# Swapping side chains on a minibinder for ferrous iron transporter A

The target was ferrous iron transporter A from Legionellales, possibly a single domain of it.

Target sequence: MVNITELVQGDKVRLTSFGSTDMQYRRRLLSLGVTCGTEFSVVRLAPLGCPIQIEVRGTALTLRKEEANQLVLEYV

Starting 75-residue minibinder: MENLRIAFVDLSFRFIRTGSSEVDEDMEFILGLMAKLDSRLRPLYNFIVKKLKEKGRITKEEAQEILDGVLKILN

A model of the two together, with the target as the first chain:
Amino acid sequence: MVNITELVQGDKVRLTSFGSTDMQYRRRLLSLGVTCGTEFSVVRLAPLGCPIQIEVRGTALTLRKEEANQLVLEYV
Amino acid sequence: MENLRIAFVDLSFRFIRTGSSEVDEDMEFILGLMAKLDSRLRPLYNFIVKKLKEKGRITKEEAQEILDGVLKILN
Repeated sequence: MVNITELVQGDKVRLTSFGSTDMQYRRRLLSLGVTCGTEFSVVRLAPLGCPIQIEVRGTALTLRKEEANQLVLEYV
Repeated sequence: MENLRIAFVDLSFRFIRTGSSEVDEDMEFILGLMAKLDSRLRPLYNFIVKKLKEKGRITKEEAQEILDGVLKILN
């Protein structure tokens, strides 16, 4: 298992669970097509390590570690 | 719609295989968004809403029926 805070540019992971992620944030991710089983790649980290830019099926999304740190991930 | 379809199919398979809690509520949410984009899905959305309201959960069989319907409409 890996946490969003451990990822670096180029890492590819799969979301295995939302864990205790806030329900409103979970629904925001769902509305963007991100669910359990979704794979994504880290495209860029801001210089301070937040926000994190990811790519899901060719679409760039931005995650904030504070909102996403409860996501349960695994390296692919 | 493509991202929503992919998400719904993935959630449906996960629910059908595992029965994991809260997944059926996620299916309802996503199907509601899909029905706003394609009104042919409204009856399927109304179905899942009704079942969740009646029982708090859907069954694996109900999830399969909904998935089959979504795929027939979008294919």

The site on the target combined helical residues (Arg26, Arg27, Leu30, Ser31 and Leu32) with loop residues (Gly33 to Cys36, and Arg57). The binder's helix 1 lay mostly along the loops, while its helix 2 faced the helical part. All structures and binding outcomes here were computed, and none was measured. Each mutant was built on the running best, initially the starting design, and compared with it.

## Arg14→Pro

Arg14→Pro, in binder helix 1, scored below the running best. The arginine had rested against target Cys36, and the mutant could not be placed confidently. Proline lacks a backbone amide hydrogen and may have disturbed the helix.

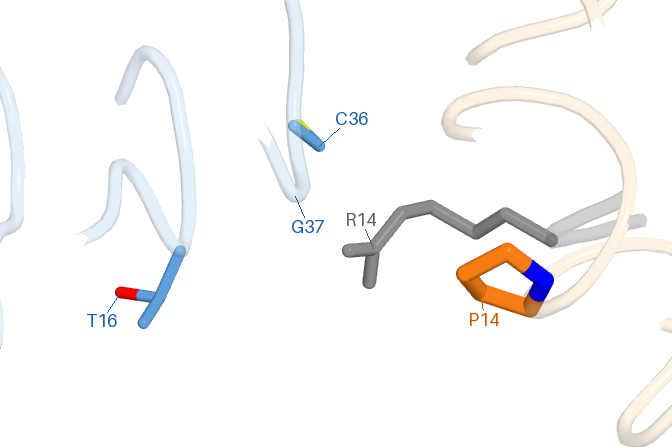
Arg14→Pro is shown with the old side chain in gray, the new one in orange, and target Thr16, Cys36 and Gly37 in blue. In every panel, a dashed line is a polar contact in that particular model; the text goes by what most predictions agree on, which may be fewer bonds.

## Arg14→Leu

Arg14→Leu made a poorer predicted binder. No reliable pose showed what became of the contact with target Cys36. Leucine suits helices, so the trouble may have been its branched, nonpolar side chain.

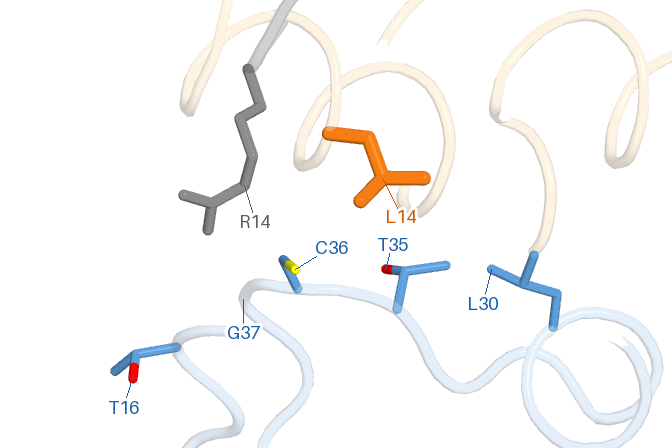
Arg14→Leu is laid onto the earlier pose near target Thr16, Thr35 and Cys36.

## Ala7→Met/Ile30→Arg

The pair Ala7→Met/Ile30→Arg scored far below the running best. Binder Ala7 in helix 1 had touched target Gly33, and binder Ile30 in helix 2 had met target Leu30. The mutant's placement was uncertain, and either crowding or a buried charge could have been responsible.

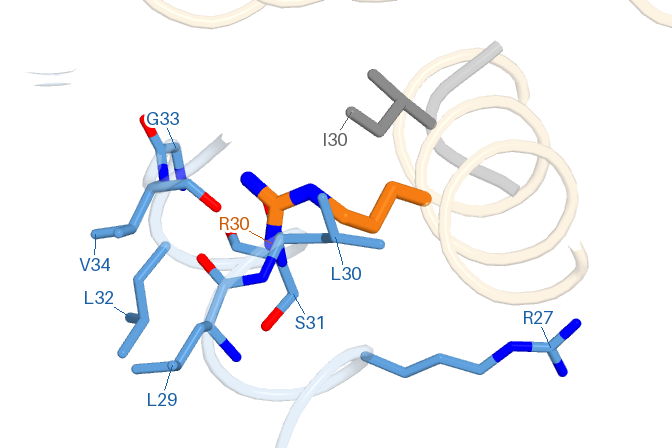
Ile30→Arg is overlaid on the earlier pose beside target Arg27, Leu30 and Ser31.

## Asp26→Thr

In helix 2, Asp26→Thr was expected to hurt badly. The aspartate had formed a salt bridge with target Arg26 and leaned on target Leu30. Neutral threonine cannot pair charges, which may explain why no dependable complex emerged.

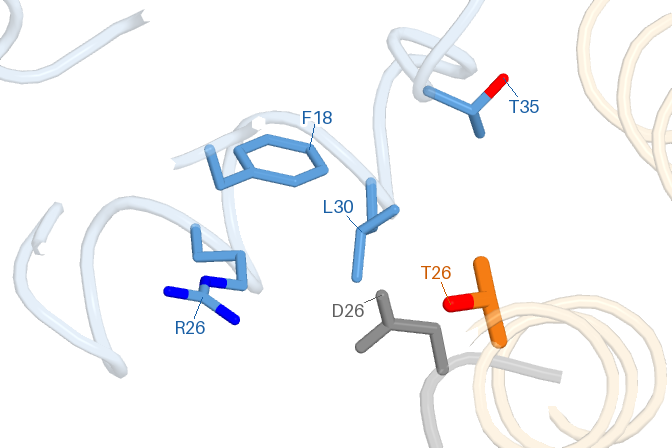
Asp26→Thr appears with target Phe18, Arg26 and Leu30.

## Leu4→Phe

Leu4→Phe, in helix 1, scored about level with the running best and was not kept. Both side chains lay against target Ser31. Binder Asn3 gained contact with target Leu32 and Gly33, and binder Asp10 with target Thr35. Meanwhile, binder Ala7, Leu11 and Phe29 lost touch with target Gly33, Thr35 and Leu30, respectively, so gains and losses perhaps cancelled.

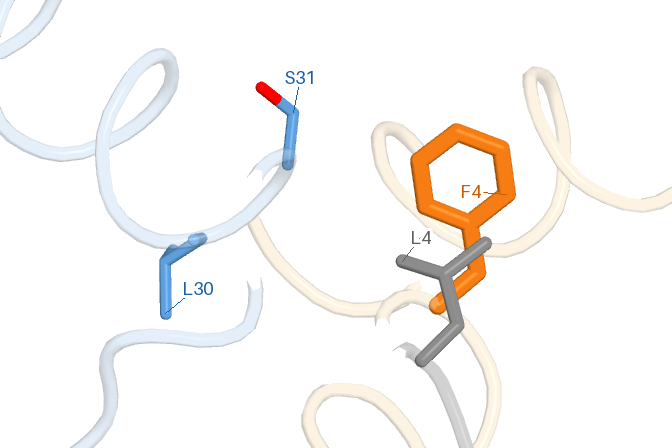
Leu4→Phe is drawn beside target Leu30 and Ser31.

## Asp26→Glu

Asp26→Glu gave a far poorer predicted binder. Although glutamate kept the charge that had paired with target Arg26, the mutant found no convincing pose. Its extra methylene probably misplaced the carboxylate, suggesting that reach mattered as well as charge.

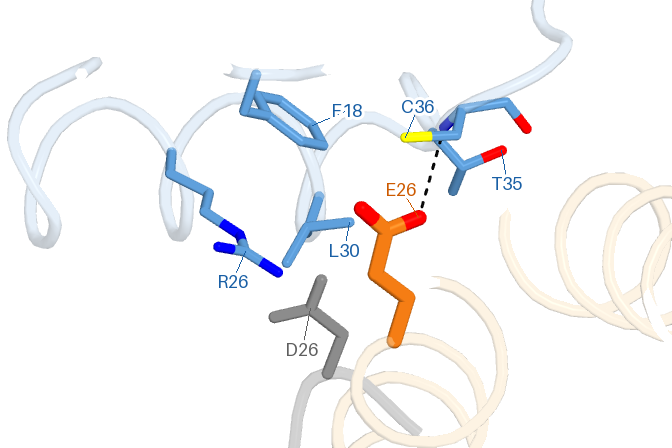
Asp26→Glu is shown with target Arg26, Leu30 and Thr35.

## Ile30→Asn

With Ile30→Asn, the design scored far below the running best. Its position on the target became uncertain. Asparagine is near isoleucine in size, but its polar amide was presumably a poor partner for the hydrocarbon side chain of target Leu30.

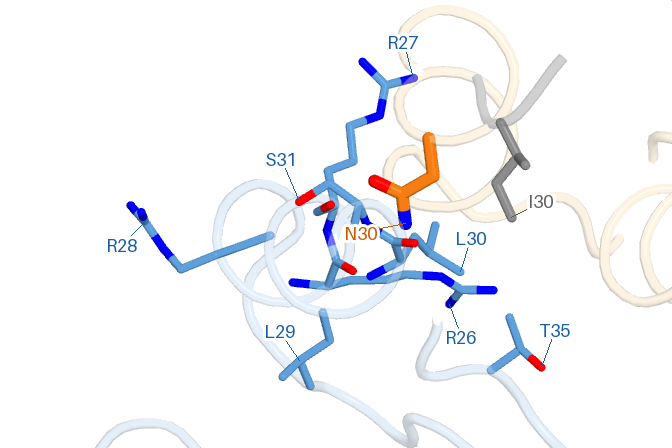
Ile30→Asn is superimposed on the earlier pose near target Arg27, Leu30 and Ser31.

## Asn3→Tyr/Ile30→Trp

Together, Asn3→Tyr/Ile30→Trp were expected to hurt greatly. Binder Asn3 in helix 1 had hydrogen-bonded to target Arg57, while binder Ile30 had fitted against target Leu30. Either large ring might have spoiled the fit, but there was no trustworthy pose, and the swaps were not tested separately.

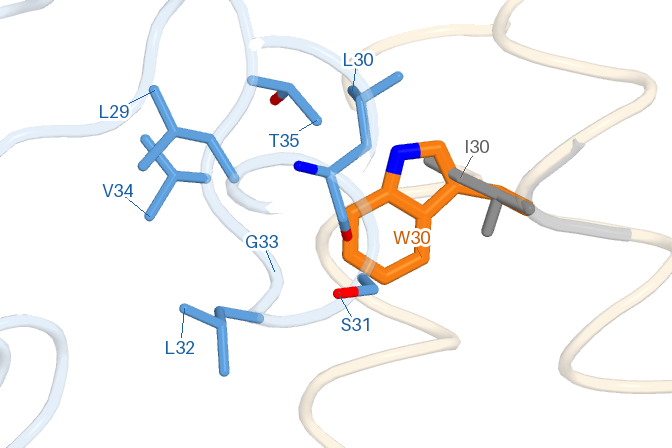
Ile30→Trp is laid onto the earlier pose beside target Leu30, Ser31 and Gly33.

## Ala7→Tyr/Phe29→Met

A much poorer predicted binder came from Ala7→Tyr/Phe29→Met. Binder Phe29 in helix 2 had covered target Arg27 and Leu30, and binder Ala7 had sat close to target Gly33. Losing one ring or squeezing in the other could account for the unresolved placement.

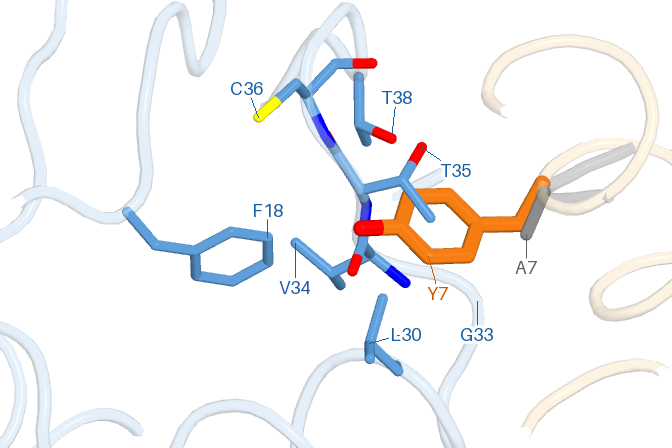
Ala7→Tyr is overlaid on the earlier pose near target Leu30, Gly33 and Thr35.

## Asn3→Phe/Ala7→Tyr

Asn3→Phe/Ala7→Tyr scored far below the running best. Phenylalanine could not keep the side-chain hydrogen bond to target Arg57, and tyrosine added bulk near target Gly33. The pose was again unreliable. Every mutant with a large residue at binder position 7 had fared badly, though always with a second swap present.

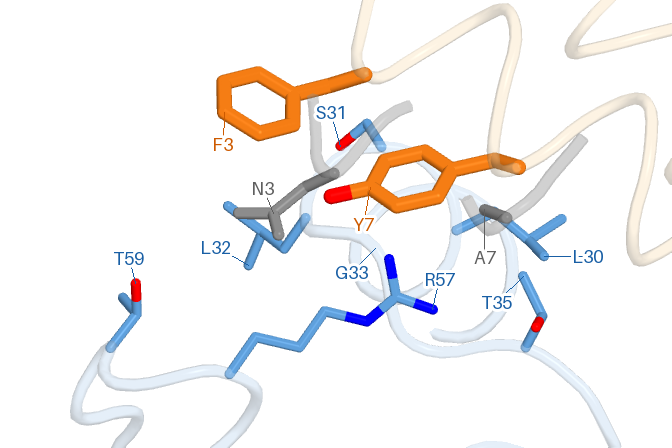
Asn3→Phe/Ala7→Tyr appears with target Leu32, Gly33 and Arg57.

## Asp10→Asn

Asp10→Asn, in helix 1, scored far above the running best and replaced it. The aspartate had only grazed target Thr35, and the asparagine made no consistent contact in this model. Elsewhere, binder Arg14 reached target Gly37, and binder Glu22 gained a hydrogen bond to target Ser17 and a backbone one to target Arg26. Removing an unpaired charge may have lowered the cost of shedding water, but the local contacts did not explain so large a gain.

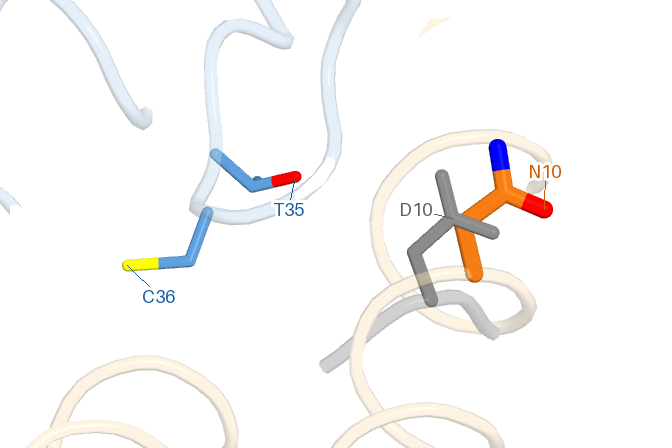
Asp10→Asn is drawn with target Thr35 and Cys36.

## Ala7→Ser

Added to the Asn10 design, Ala7→Ser made a better predicted binder and was carried forward. Where alanine had touched target Gly33, serine met target Leu30 and hydrogen-bonded to its backbone. A small hydroxyl-bearing side chain plausibly suited this tight space.

The pose also shifted. Binder Asn3 hydrogen-bonded to the backbone of target Leu32 and settled against that residue and Gly33. Binder Leu11 left target Thr35, and binder Arg14 lost target Gly37 and a hydrogen bond to the backbone of target Thr16.

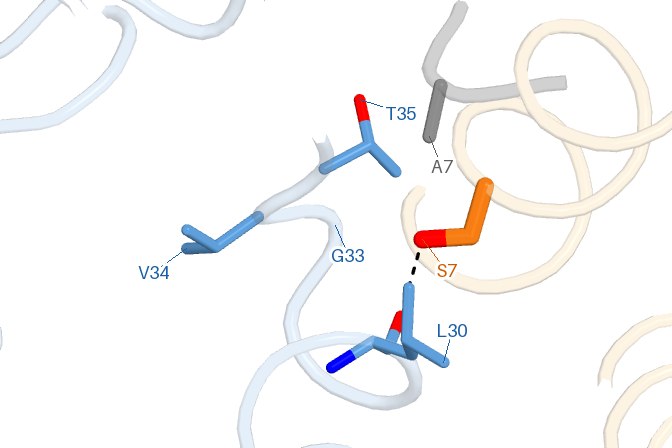
Ala7→Ser is shown among target Leu30, Gly33, Val34 and Thr35.

## Glu22→Met

Glu22→Met, in helix 2, was expected to make little difference and was set aside. In the running best, the glutamate only brushed target Arg26, and methionine found no lasting partner. The position therefore seemed peripheral.

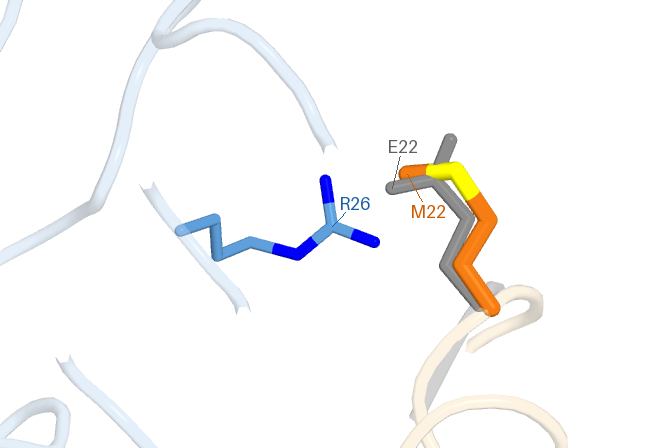
Glu22→Met appears beside target Arg26.

## Phe29→Gln

The Phe29→Gln mutant was a far poorer predicted binder. The ring had lain against target Arg27, and without it the complex was poorly defined. An aromatic face can stack on arginine, a role that flexible, polar glutamine probably could not fill.

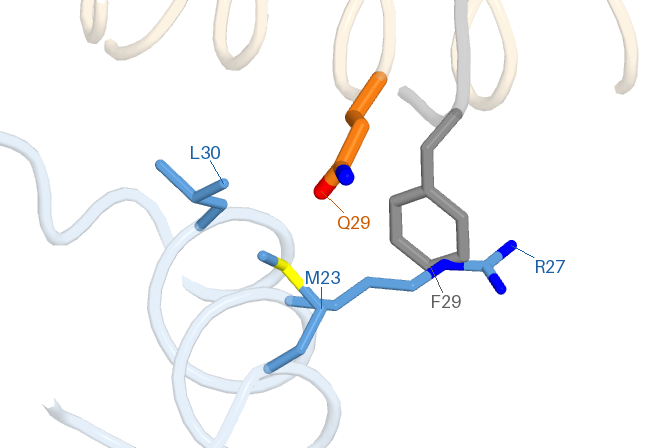
Phe29→Gln is drawn with target Met23, Arg27 and Leu30.

## Leu4→His/Glu22→Trp

Leu4→His/Glu22→Trp scored far below the running best. No firm pose remained to inspect. Histidine may have been too polar to replace leucine against target Ser31, or tryptophan too bulky near target Arg26. Tolerating one swap earlier had not made these positions free to vary together.

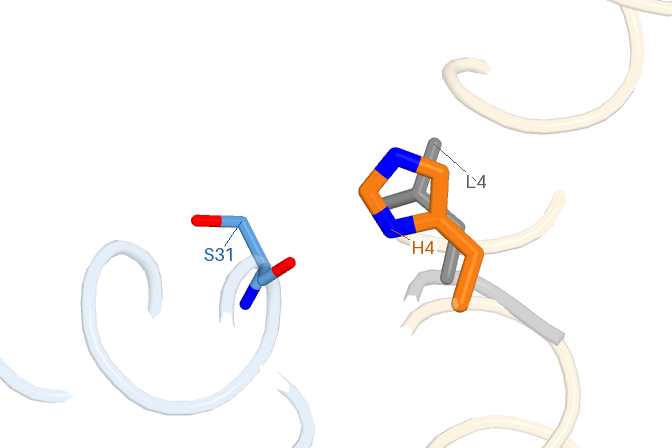
Leu4→His is shown next to target Ser31.

## Asp26→Ser

Asp26→Ser was expected to hurt severely. By now the aspartate bridged both target Arg26 and Arg27 while touching target Leu30. Short, neutral serine could keep neither salt bridge, a likely reason the mutant lacked a credible pose.

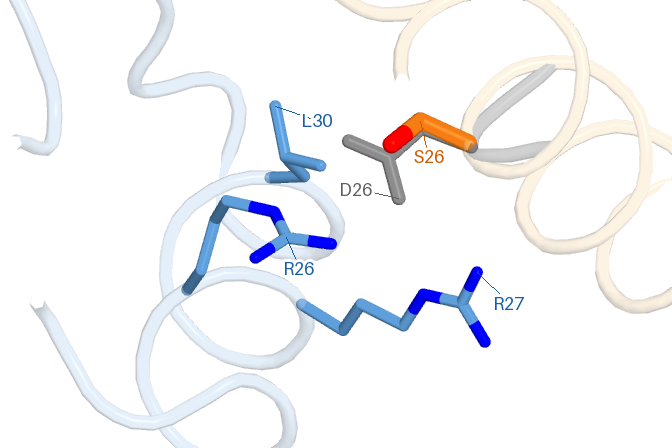
Asp26→Ser is superimposed on the earlier pose with target Arg26, Arg27 and Leu30.

## Glu2→Arg/Arg14→Gln

The helix 1 pair Glu2→Arg/Arg14→Gln scored above the running best, and both swaps were kept. Binder Glu2 had lacked a regular partner, and the new arginine sat near target Arg57, a normally unfavorable meeting of like charges. Binder Gln14 only skimmed target Cys36, where arginine had made fuller contact. These contacts did not explain the gain, and neither swap could be credited alone.

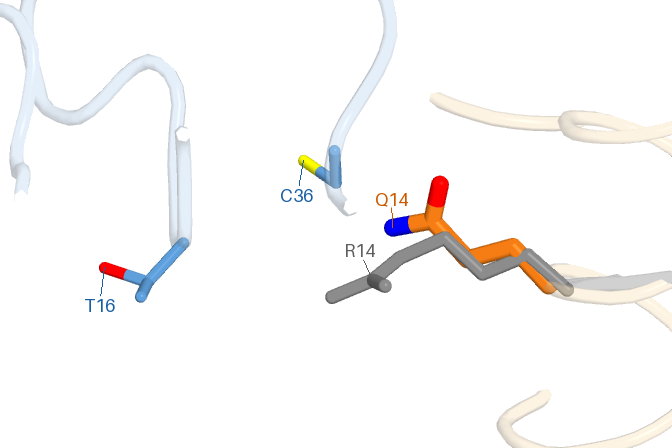
Arg14→Gln appears with target Thr16 and Cys36.

## Ile30→Leu

Ile30→Leu scored on a par with the running best, so isoleucine stayed. Both isomers nestled against target Leu30, consistent with a preference for a medium-sized hydrophobic side chain.

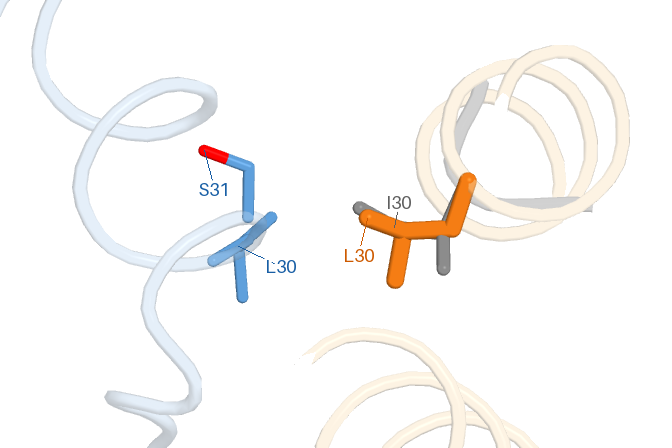
Binder Ile30→Leu is drawn beside target Leu30 and Ser31.

## Glu2→Arg/Ala7→Ser/Asp10→Asn/Arg14→Gln

The overall best design carried these four swaps. It was a far better predicted binder than the start, with a confidently modelled interface in which binder Asn10 now hydrogen-bonded to target Thr35.

Final sequence: MRNLRISFVNLSFQFIRTGSSEVDEDMEFILGLMAKLDSRLRPLYNFIVKKLKEKGRITKEEAQEILDGVLKILN

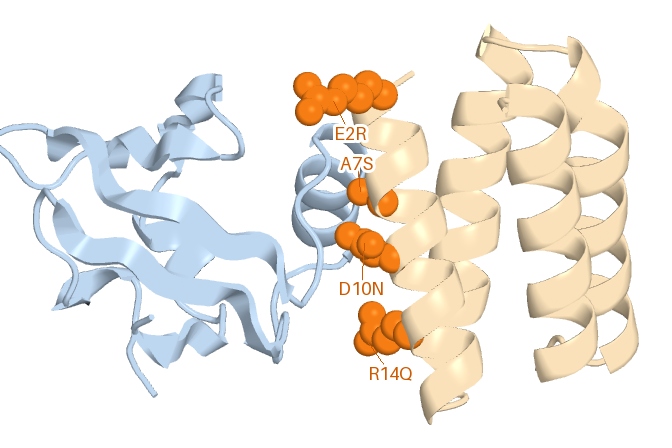
The whole final complex shows the target in pale blue, the binder in pale orange, and the side chains changed from the start as orange spheres.

## What this target wants from a binder

On binder helix 2, the predictions favored aspartate at position 26 for target Arg26 and Arg27, phenylalanine at 29 against target Arg27, and isoleucine or leucine at 30 against target Leu30.

On binder helix 1, they favored a neutral amide over an acid at position 10, beside target Thr35, and a small hydrogen-bond donor at 7, facing the backbone of target Leu30. Binder Asn3 supplied another hydrogen bond, to the backbone of target Leu32, while binder Leu4, Ile6 and Leu11 covered target Ser31, Arg57 and Leu30, respectively. Binder Arg2 and Gln14 were supported only as a pair.

The predictions argued against replacing binder Asp26, even with glutamate, against polar amides at 29 or 30, and against proline or leucine at 14. Bulky residues at binder positions 3 and 7 also looked worth avoiding, although that evidence came only from paired swaps.